# Shaping a minibinder against an ArsR family regulator

Target, an ArsR family transcriptional regulator from Ferrovibrio: MSSFDQTIAEHRRLAILRVLTKAPGHSANCSLLTDATNHLGVAGTRDQVRGDMRWLSDQGLVTLEELRHLLVARITQAGVDVAGGLSRRDGVKKPSPADSL

Starting design, an 88-residue minibinder: DEEEEEEKIKEINEEIGDLFEEAIELIEVLQEKLEELKESKDDEEKRKQVVRQLEIVVGNLKLVNKFLKEKIIKLIEDIEILEGIINQ

Backbone model:
Amino acid sequence: MSSFDQTIAEHRRLAILRVLTKAPGHSANCSLLTDATNHLGVAGTRDQVRGDMRWLSDQGLVTLEELRHLLVARITQAGVDVAGGLSRRDGVKKPSPADSL
Amino acid sequence: DEEEEEEKIKEINEEIGDLFEEAIELIEVLQEKLEELKESKDDEEKRKQVVRQLEIVVGNLKLVNKFLKEKIIKLIEDIEILEGIINQ
């Protein structure tokens, strides 16, 4: 994975957390997260977003649930703290005013 | 410039179609969970689990609705731009 690709993945993970913090019920499935991150201009395939969801779950920043064939992420308090810049996690881009779209 | 705007409209239309497919899938899950709720009348733990899952499905439907509203606004804007190009 190139340094550029790693930077994009870190930005995409932050975008996922921010979408989840604003989502009704603080949860969203993989298809909706893919749509949301691409809408925000952060490139990612559904497979890449699915990988990010699993990575975020491994870090305790989201929890995952499968409903039928939907993979759903729900943000944890730790994830909210990272999305808001109250804590830092290697592998997630540090939020700043310049990251607002 | 006209062709560029037509391409944007086509892309937004495809995204709207994808969101409708998402809504249909979520409705199917909702129907399954409602049936599970009926089948779990005597199992309080199962009923609590199903209600939480219904809340997840409803939240995702709300998000689909939000995205649809945003896409429709962008579609209207792009159509207005196209109309301006044609009328010049």

The site on the target includes a helical surface (S31, L32, D35, A36, H39), strands (S27, A28, N29, E65, L67, L70, V72) and loops (P24, R68, H69). The binder faces it with two helices: its positions 12 to 36 lie in helix 1, and 52 to 71 in helix 2. None of these binders has been made or tested, so all structures and outcomes are computed rather than measured.

## The binder's two helices

Should the paired mutations E25→L and F67→V be avoided?

Result: Yes, predicted binding drops, and the starting design stays. Binder E25 hydrogen-bonds to target H69 and lies against L70, while binder F67 covers target L32 and A36. Leucine cannot make that bond and valine has less reach, but the variant cannot be placed reliably, and neither mutation can be blamed alone.

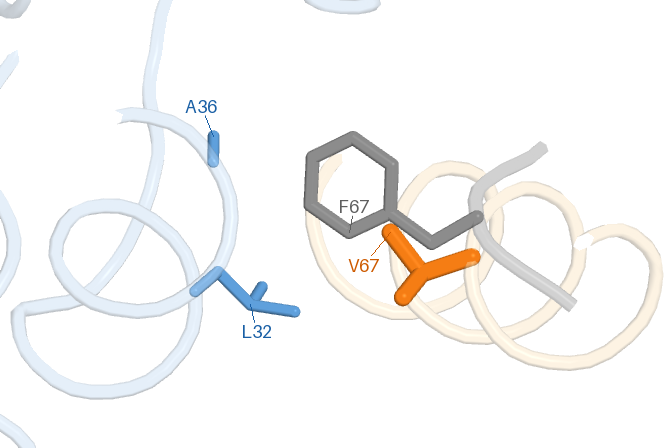
F67→V beside target L32 and A36, with the old side chain gray, the new one orange and target residues blue. Throughout, dashed lines are the polar contacts of just the one model drawn; a bond that most other predictions lack is treated as absent in the text.

How does E22→D compare with the starting design?

Result: It is predicted to bind far better and is carried forward. Binder E22 merely sits near the like charge of target D35. Aspartate, one methylene shorter, keeps that neighbor but hydrogen-bonds to target S31 and packs against L32. Binder E15 and D18 also engage target H39, although some contacts with target R68 and L32 are lost elsewhere. The shorter acid may let helix 1 settle against the target's helical surface.

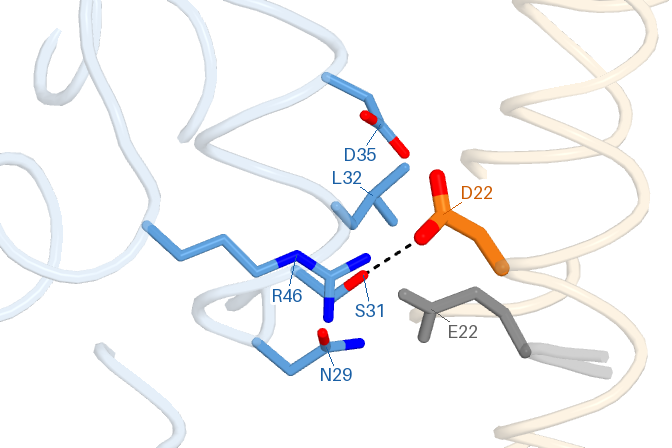
E22→D among target N29, S31, L32, D35 and R46.

I12→Q would impair recognition of the target. True?

Result: True, predicted recognition suffers greatly, and I12 stays. This binder residue has no stable contact with the target, and the variant has no dependable placement, so contacts do not explain the loss. A polar side chain here might disturb the binder's own packing.

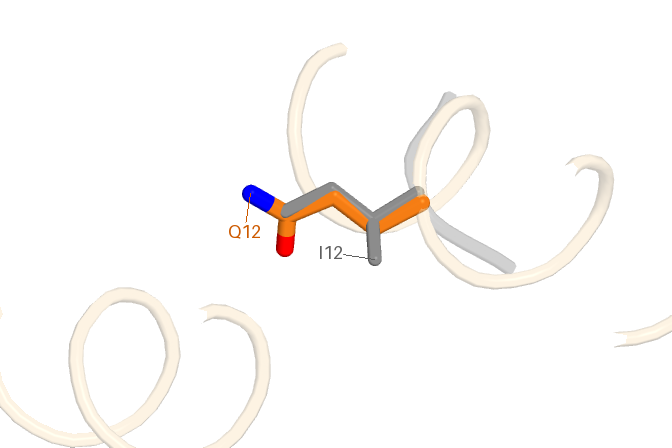
I12→Q, with the variant laid onto the earlier design's pose and no target residue close enough to draw.

Should N60→L together with F67→L be avoided?

Result: No, predicted binding improves, and both are carried forward. Binder L60 gives up asparagine's hydrogen bonds to target N29 but fits against S27, A28, N29 and V72. Binder L67 only grazes target L32 and A36, which phenylalanine covers, and binder K66 gains contact with target P24. Broader packing at position 60 is a plausible cause, though the pair does not isolate it.

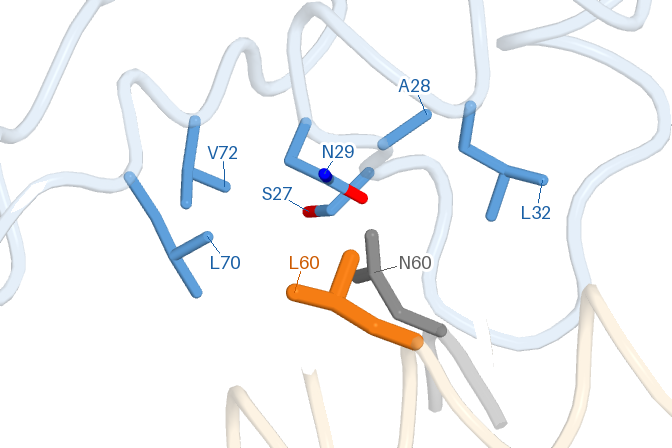
N60→L amid target S27, A28, N29, L32, L70 and V72.

How does K66→W fare against the best design so far?

Result: It is expected to bind far worse and is dropped. Binder K66 rests on target P24, whereas tryptophan only brushes target A36. Helix 1 gains contacts with target L67 and R68, but binder E15 and D18 lose target H39. The bulky ring may shift the whole binder, which would explain effects on the other helix.

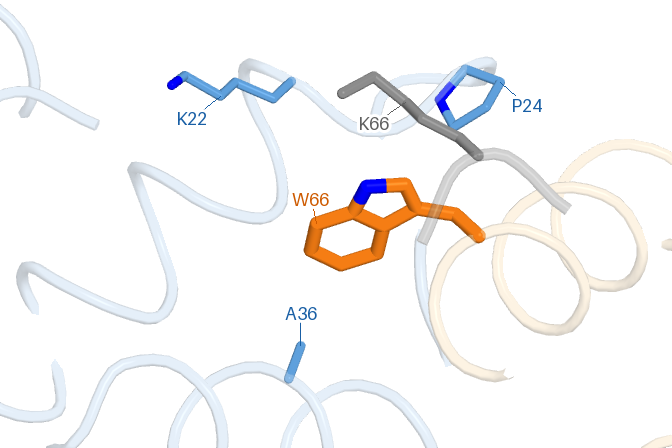
K66→W near target K22, P24 and A36.

The reversal D22→E would impair recognition. True?

Result: True, and the predicted loss is large, so D22 stays. Binder D22 hydrogen-bonds to target S31 and lies against L32; with glutamate, the binder's position becomes uncertain. Both acids carry the same charge, which points to side-chain length as the difference that matters.

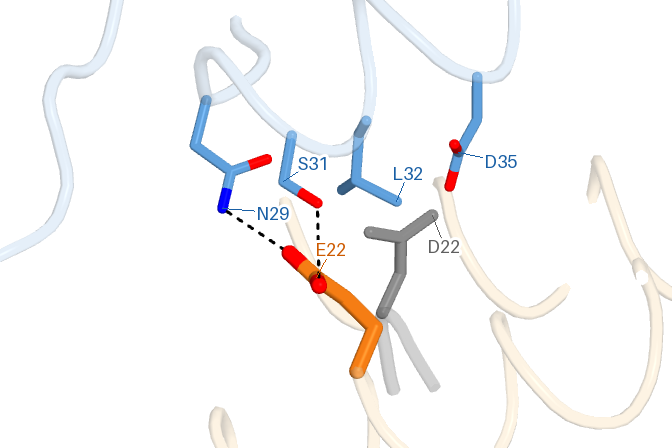
D22→E beside target N29, S31, L32 and D35.

## Along the target's strands

Is L60→Y a mutation to avoid?

Result: Yes, predicted binding falls sharply, and leucine is retained. Binder L60 nestles among target S27, A28, N29 and V72. Tyrosine's long, rigid ring may be too large for that space, although the variant yields no trustworthy arrangement in which to check.

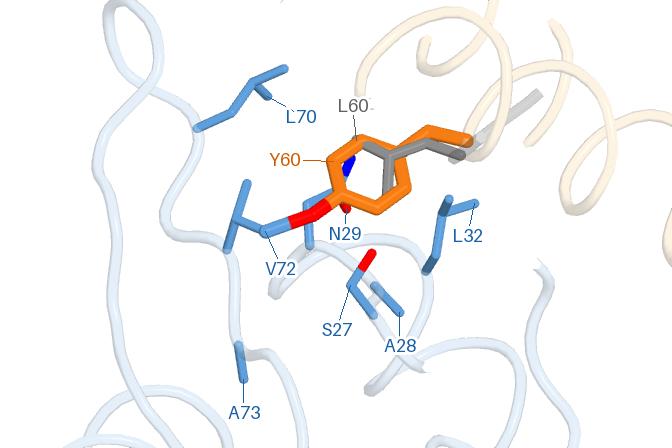
L60→Y among target S27, A28, N29, L32, L70, V72 and A73.

How does K33→L measure up to the best design so far?

Result: It is predicted to bind better and is carried forward. Binder K33 packs against target L67, while leucine only skims target L67 and R68, so the contacts do not account for the gain. Removing a positive charge near target R68 is one possible reason.

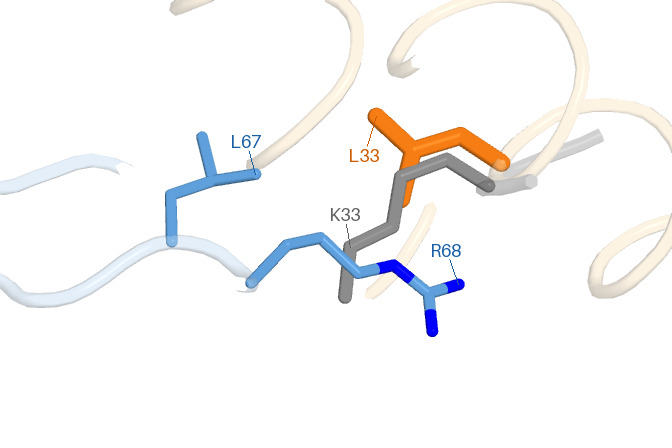
K33→L beside target L67 and R68.

G59→N would impair recognition. True?

Result: Not true; predicted recognition holds about steady, and G59 stays. Binder G59 makes no lasting target contact. Asparagine reaches target G25, but neighboring binder L60 loses target S27, so one contact may simply be traded for another.

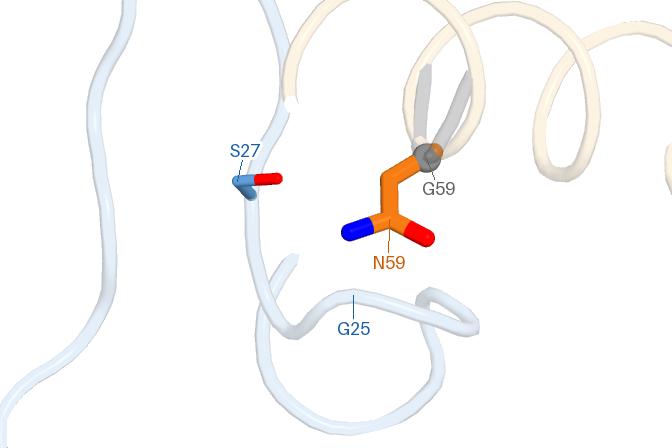
G59→N near target G25 and S27.

## The helical surface and the loops

Should the combination of D18→N and V64→A be avoided?

Result: Yes, modelled binding weakens, and neither is kept. Binder D18 packs against target H39 and hydrogen-bonds to it, whereas asparagine only grazes target D35. Binder position 64 touches target L32 with either side chain. Binder D22 also loses its hydrogen bond to target S31, and binder K66 moves from target P24 to the backbone of K22. This variant alone cannot separate the two mutations.

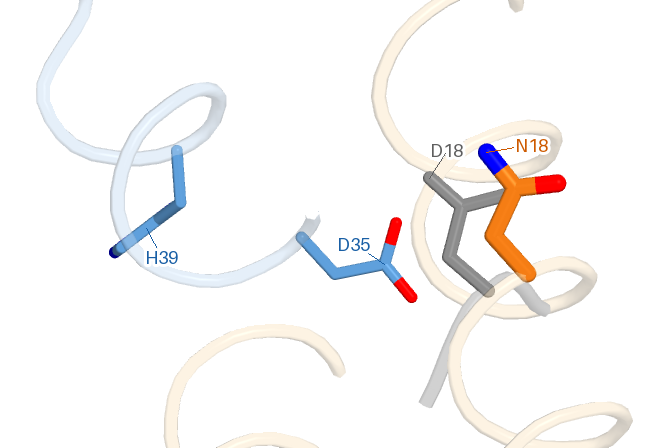
D18→N beside target D35 and H39.

How does V29→L with K62→I compare with the best design so far?

Result: The pair is predicted to do far worse and is discarded. Binder position 29 moves from target L70 to L67 and R68, while binder position 62 stays on target P24. Helix 2 gains some packing, but binder E15 and D18 let go of target H39, as they do with K66→W. That loss may matter most, and either mutation could cause it.

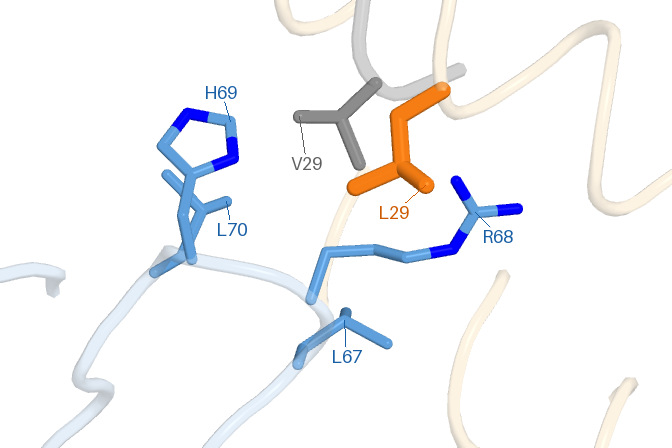
V29→L beside target L67, R68, H69 and L70.

V29→I would impair recognition. True?

Result: True, predicted recognition declines, so V29 stays. Isoleucine keeps valine's contact with target L70 and adds H69, which leaves the decline unexplained by contacts. There may be little room for an extra carbon beside this loop: touching more residues need not mean fitting better.

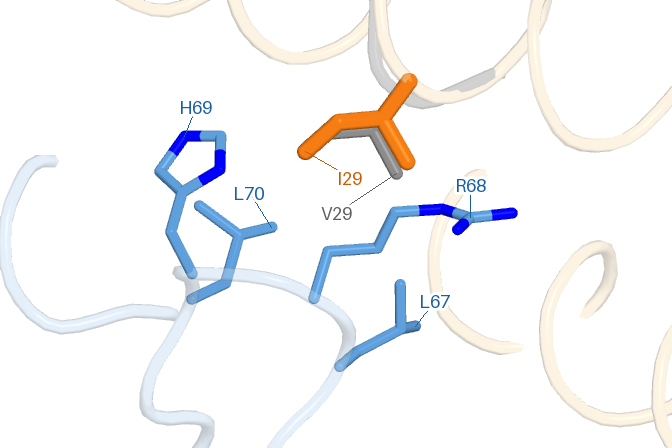
V29→I beside target L67, R68, H69 and L70.

Should E25→Y be avoided?

Result: Yes, binding is expected to drop, and E25 stays. Binder E25 lies against target H69 and L70 and hydrogen-bonds to the histidine. Tyrosine retains only target L70, which binder L26 now also touches. The added nonpolar contact apparently does not replace the carboxylate's bond to target H69.

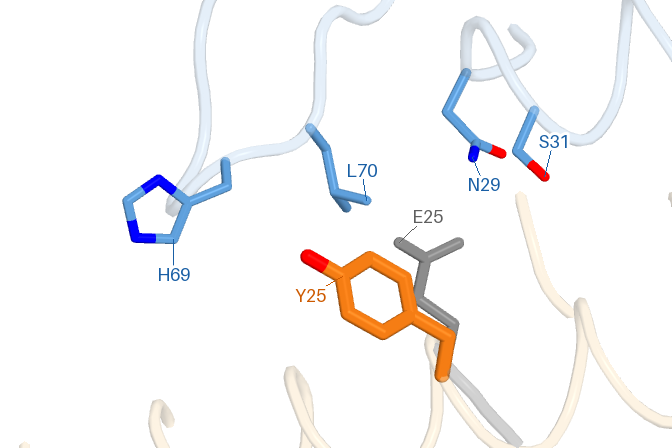
E25→Y among target N29, S31, H69 and L70.

## The center and edges of the interface

How does V64→A alone compare with the best design so far?

Result: It roughly matches it in predicted binding, and V64 stays. Alanine still touches target L32. Binder D22 exchanges its hydrogen bond to target S31 for packing, while binder E25 picks up a bond to that serine, perhaps compensating. Valine's extra bulk seems dispensable.

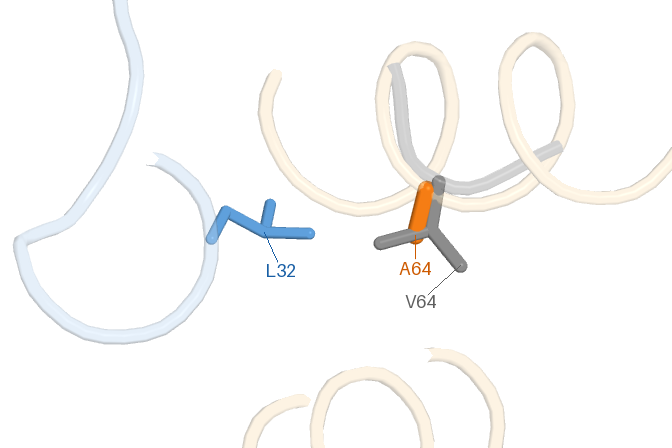
V64→A beside target L32.

R52→F would impair recognition. True?

Result: Not true; computed recognition is about the same, and R52 stays. Binder R52 forms a salt bridge with target E65, whereas phenylalanine finds no steady partner, and binder L60 loses target S27. The bridge may be worth little, as is common when water competes for the charges.

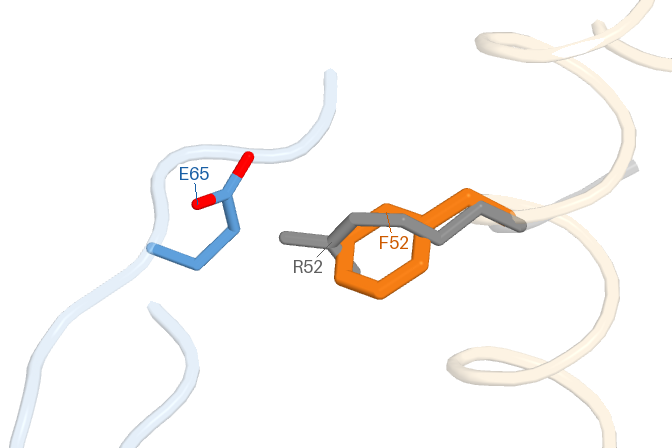
R52→F near target E65.

Should D18→N be avoided on its own?

Result: Yes, predicted binding drops, and D18 stays. Asparagine removes a like charge near target D35, but gives up aspartate's hydrogen bond and packing with target H39; binder L19 loses that histidine too. Holding target H39 seems to outweigh the repulsion. Since V64→A alone is neutral, D18→N probably explains the loss when the two are combined.

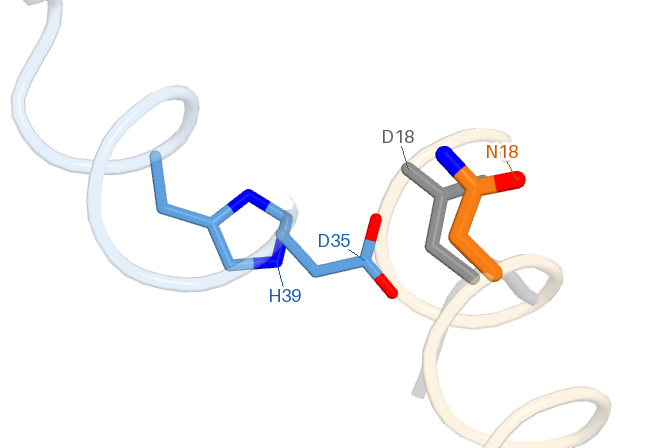
D18→N as a single mutation, beside target D35 and H39.

How does the binder mutation L67→M fare against the best design so far?

Result: It is expected to bind about equally well, and leucine stays. Binder L67 only brushes target L32 and A36. Flexible methionine settles against target A36, and binder K66 gains a hydrogen bond to the backbone of target K22, but these additions bring no clear benefit.

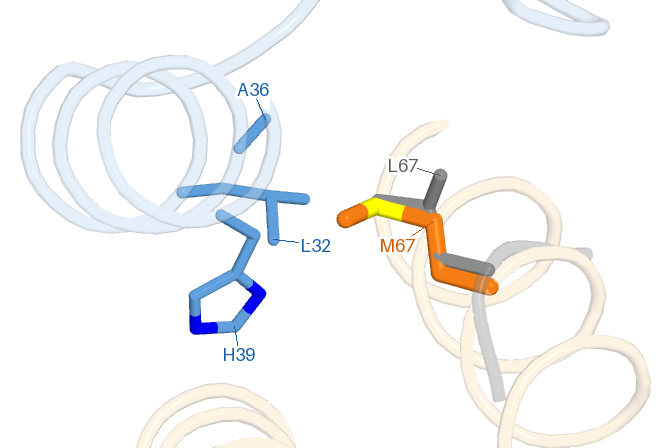
Binder L67→M near target L32, A36 and H39.

With binder L33 now in place, D22→E would impair recognition. True?

Result: True, predicted recognition is again far worse, and D22 stays. Here glutamate keeps aspartate's contacts with target S31 and L32. However, binder E15 loses its packing against target H39 and binder D18 its hydrogen bond, even as binder K71 gains a bond to that histidine. The longer acid may preserve its own contacts only by displacing the neighboring turns of helix 1.

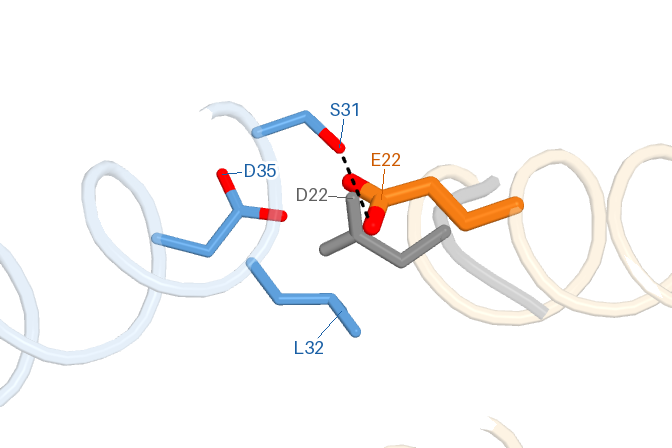
D22→E beside target S31, L32 and D35.

## The whole interface

The best design overall carries E22→D, K33→L, N60→L and F67→L. It is predicted to bind far better than the starting design, with a confidently modelled interface.

Final design: DEEEEEEKIKEINEEIGDLFEDAIELIEVLQELLEELKESKDDEEKRKQVVRQLEIVVGLLKLVNKLLKEKIIKLIEDIEILEGIINQ

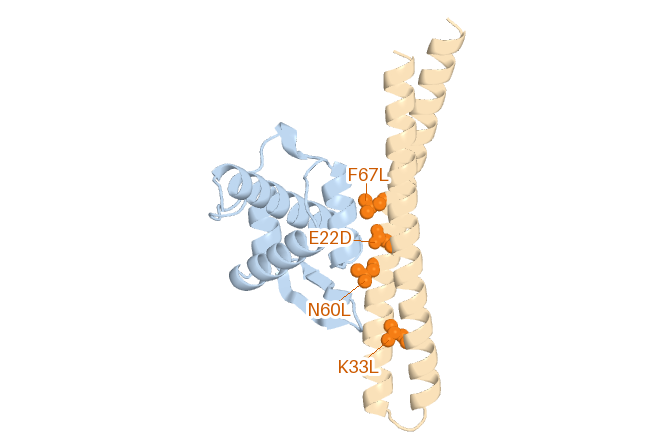
The final complex, with the target pale blue, the binder pale orange and side chains that differ from the start as orange spheres.

What does this target want from a binder? On helix 1, the predictions favor precisely placed acids: aspartate at 22 against target S31 and L32, aspartate at 18 for target H39, and glutamate at 25 for target H69. Both aspartates are preferred despite the nearby charge of target D35. Compact valine suits binder position 29, and leucine is favored over lysine at 33.

On helix 2, they favor leucine at 60 against the target's strands. Binder I56 and L63 pack alongside it, though neither is varied, and lysine at 66 rests on target P24. Binder positions 52, 59, 64 and 67 each tolerate the single mutation tried there.

The predictions argue against glutamate at binder position 22, asparagine at 18, isoleucine at 29, glutamine at 12, and large aromatic rings at 25, 60 or 66. They also favor looking beyond the mutated residue: new contacts elsewhere repeatedly fail to make up for loosening helix 1 from target H39.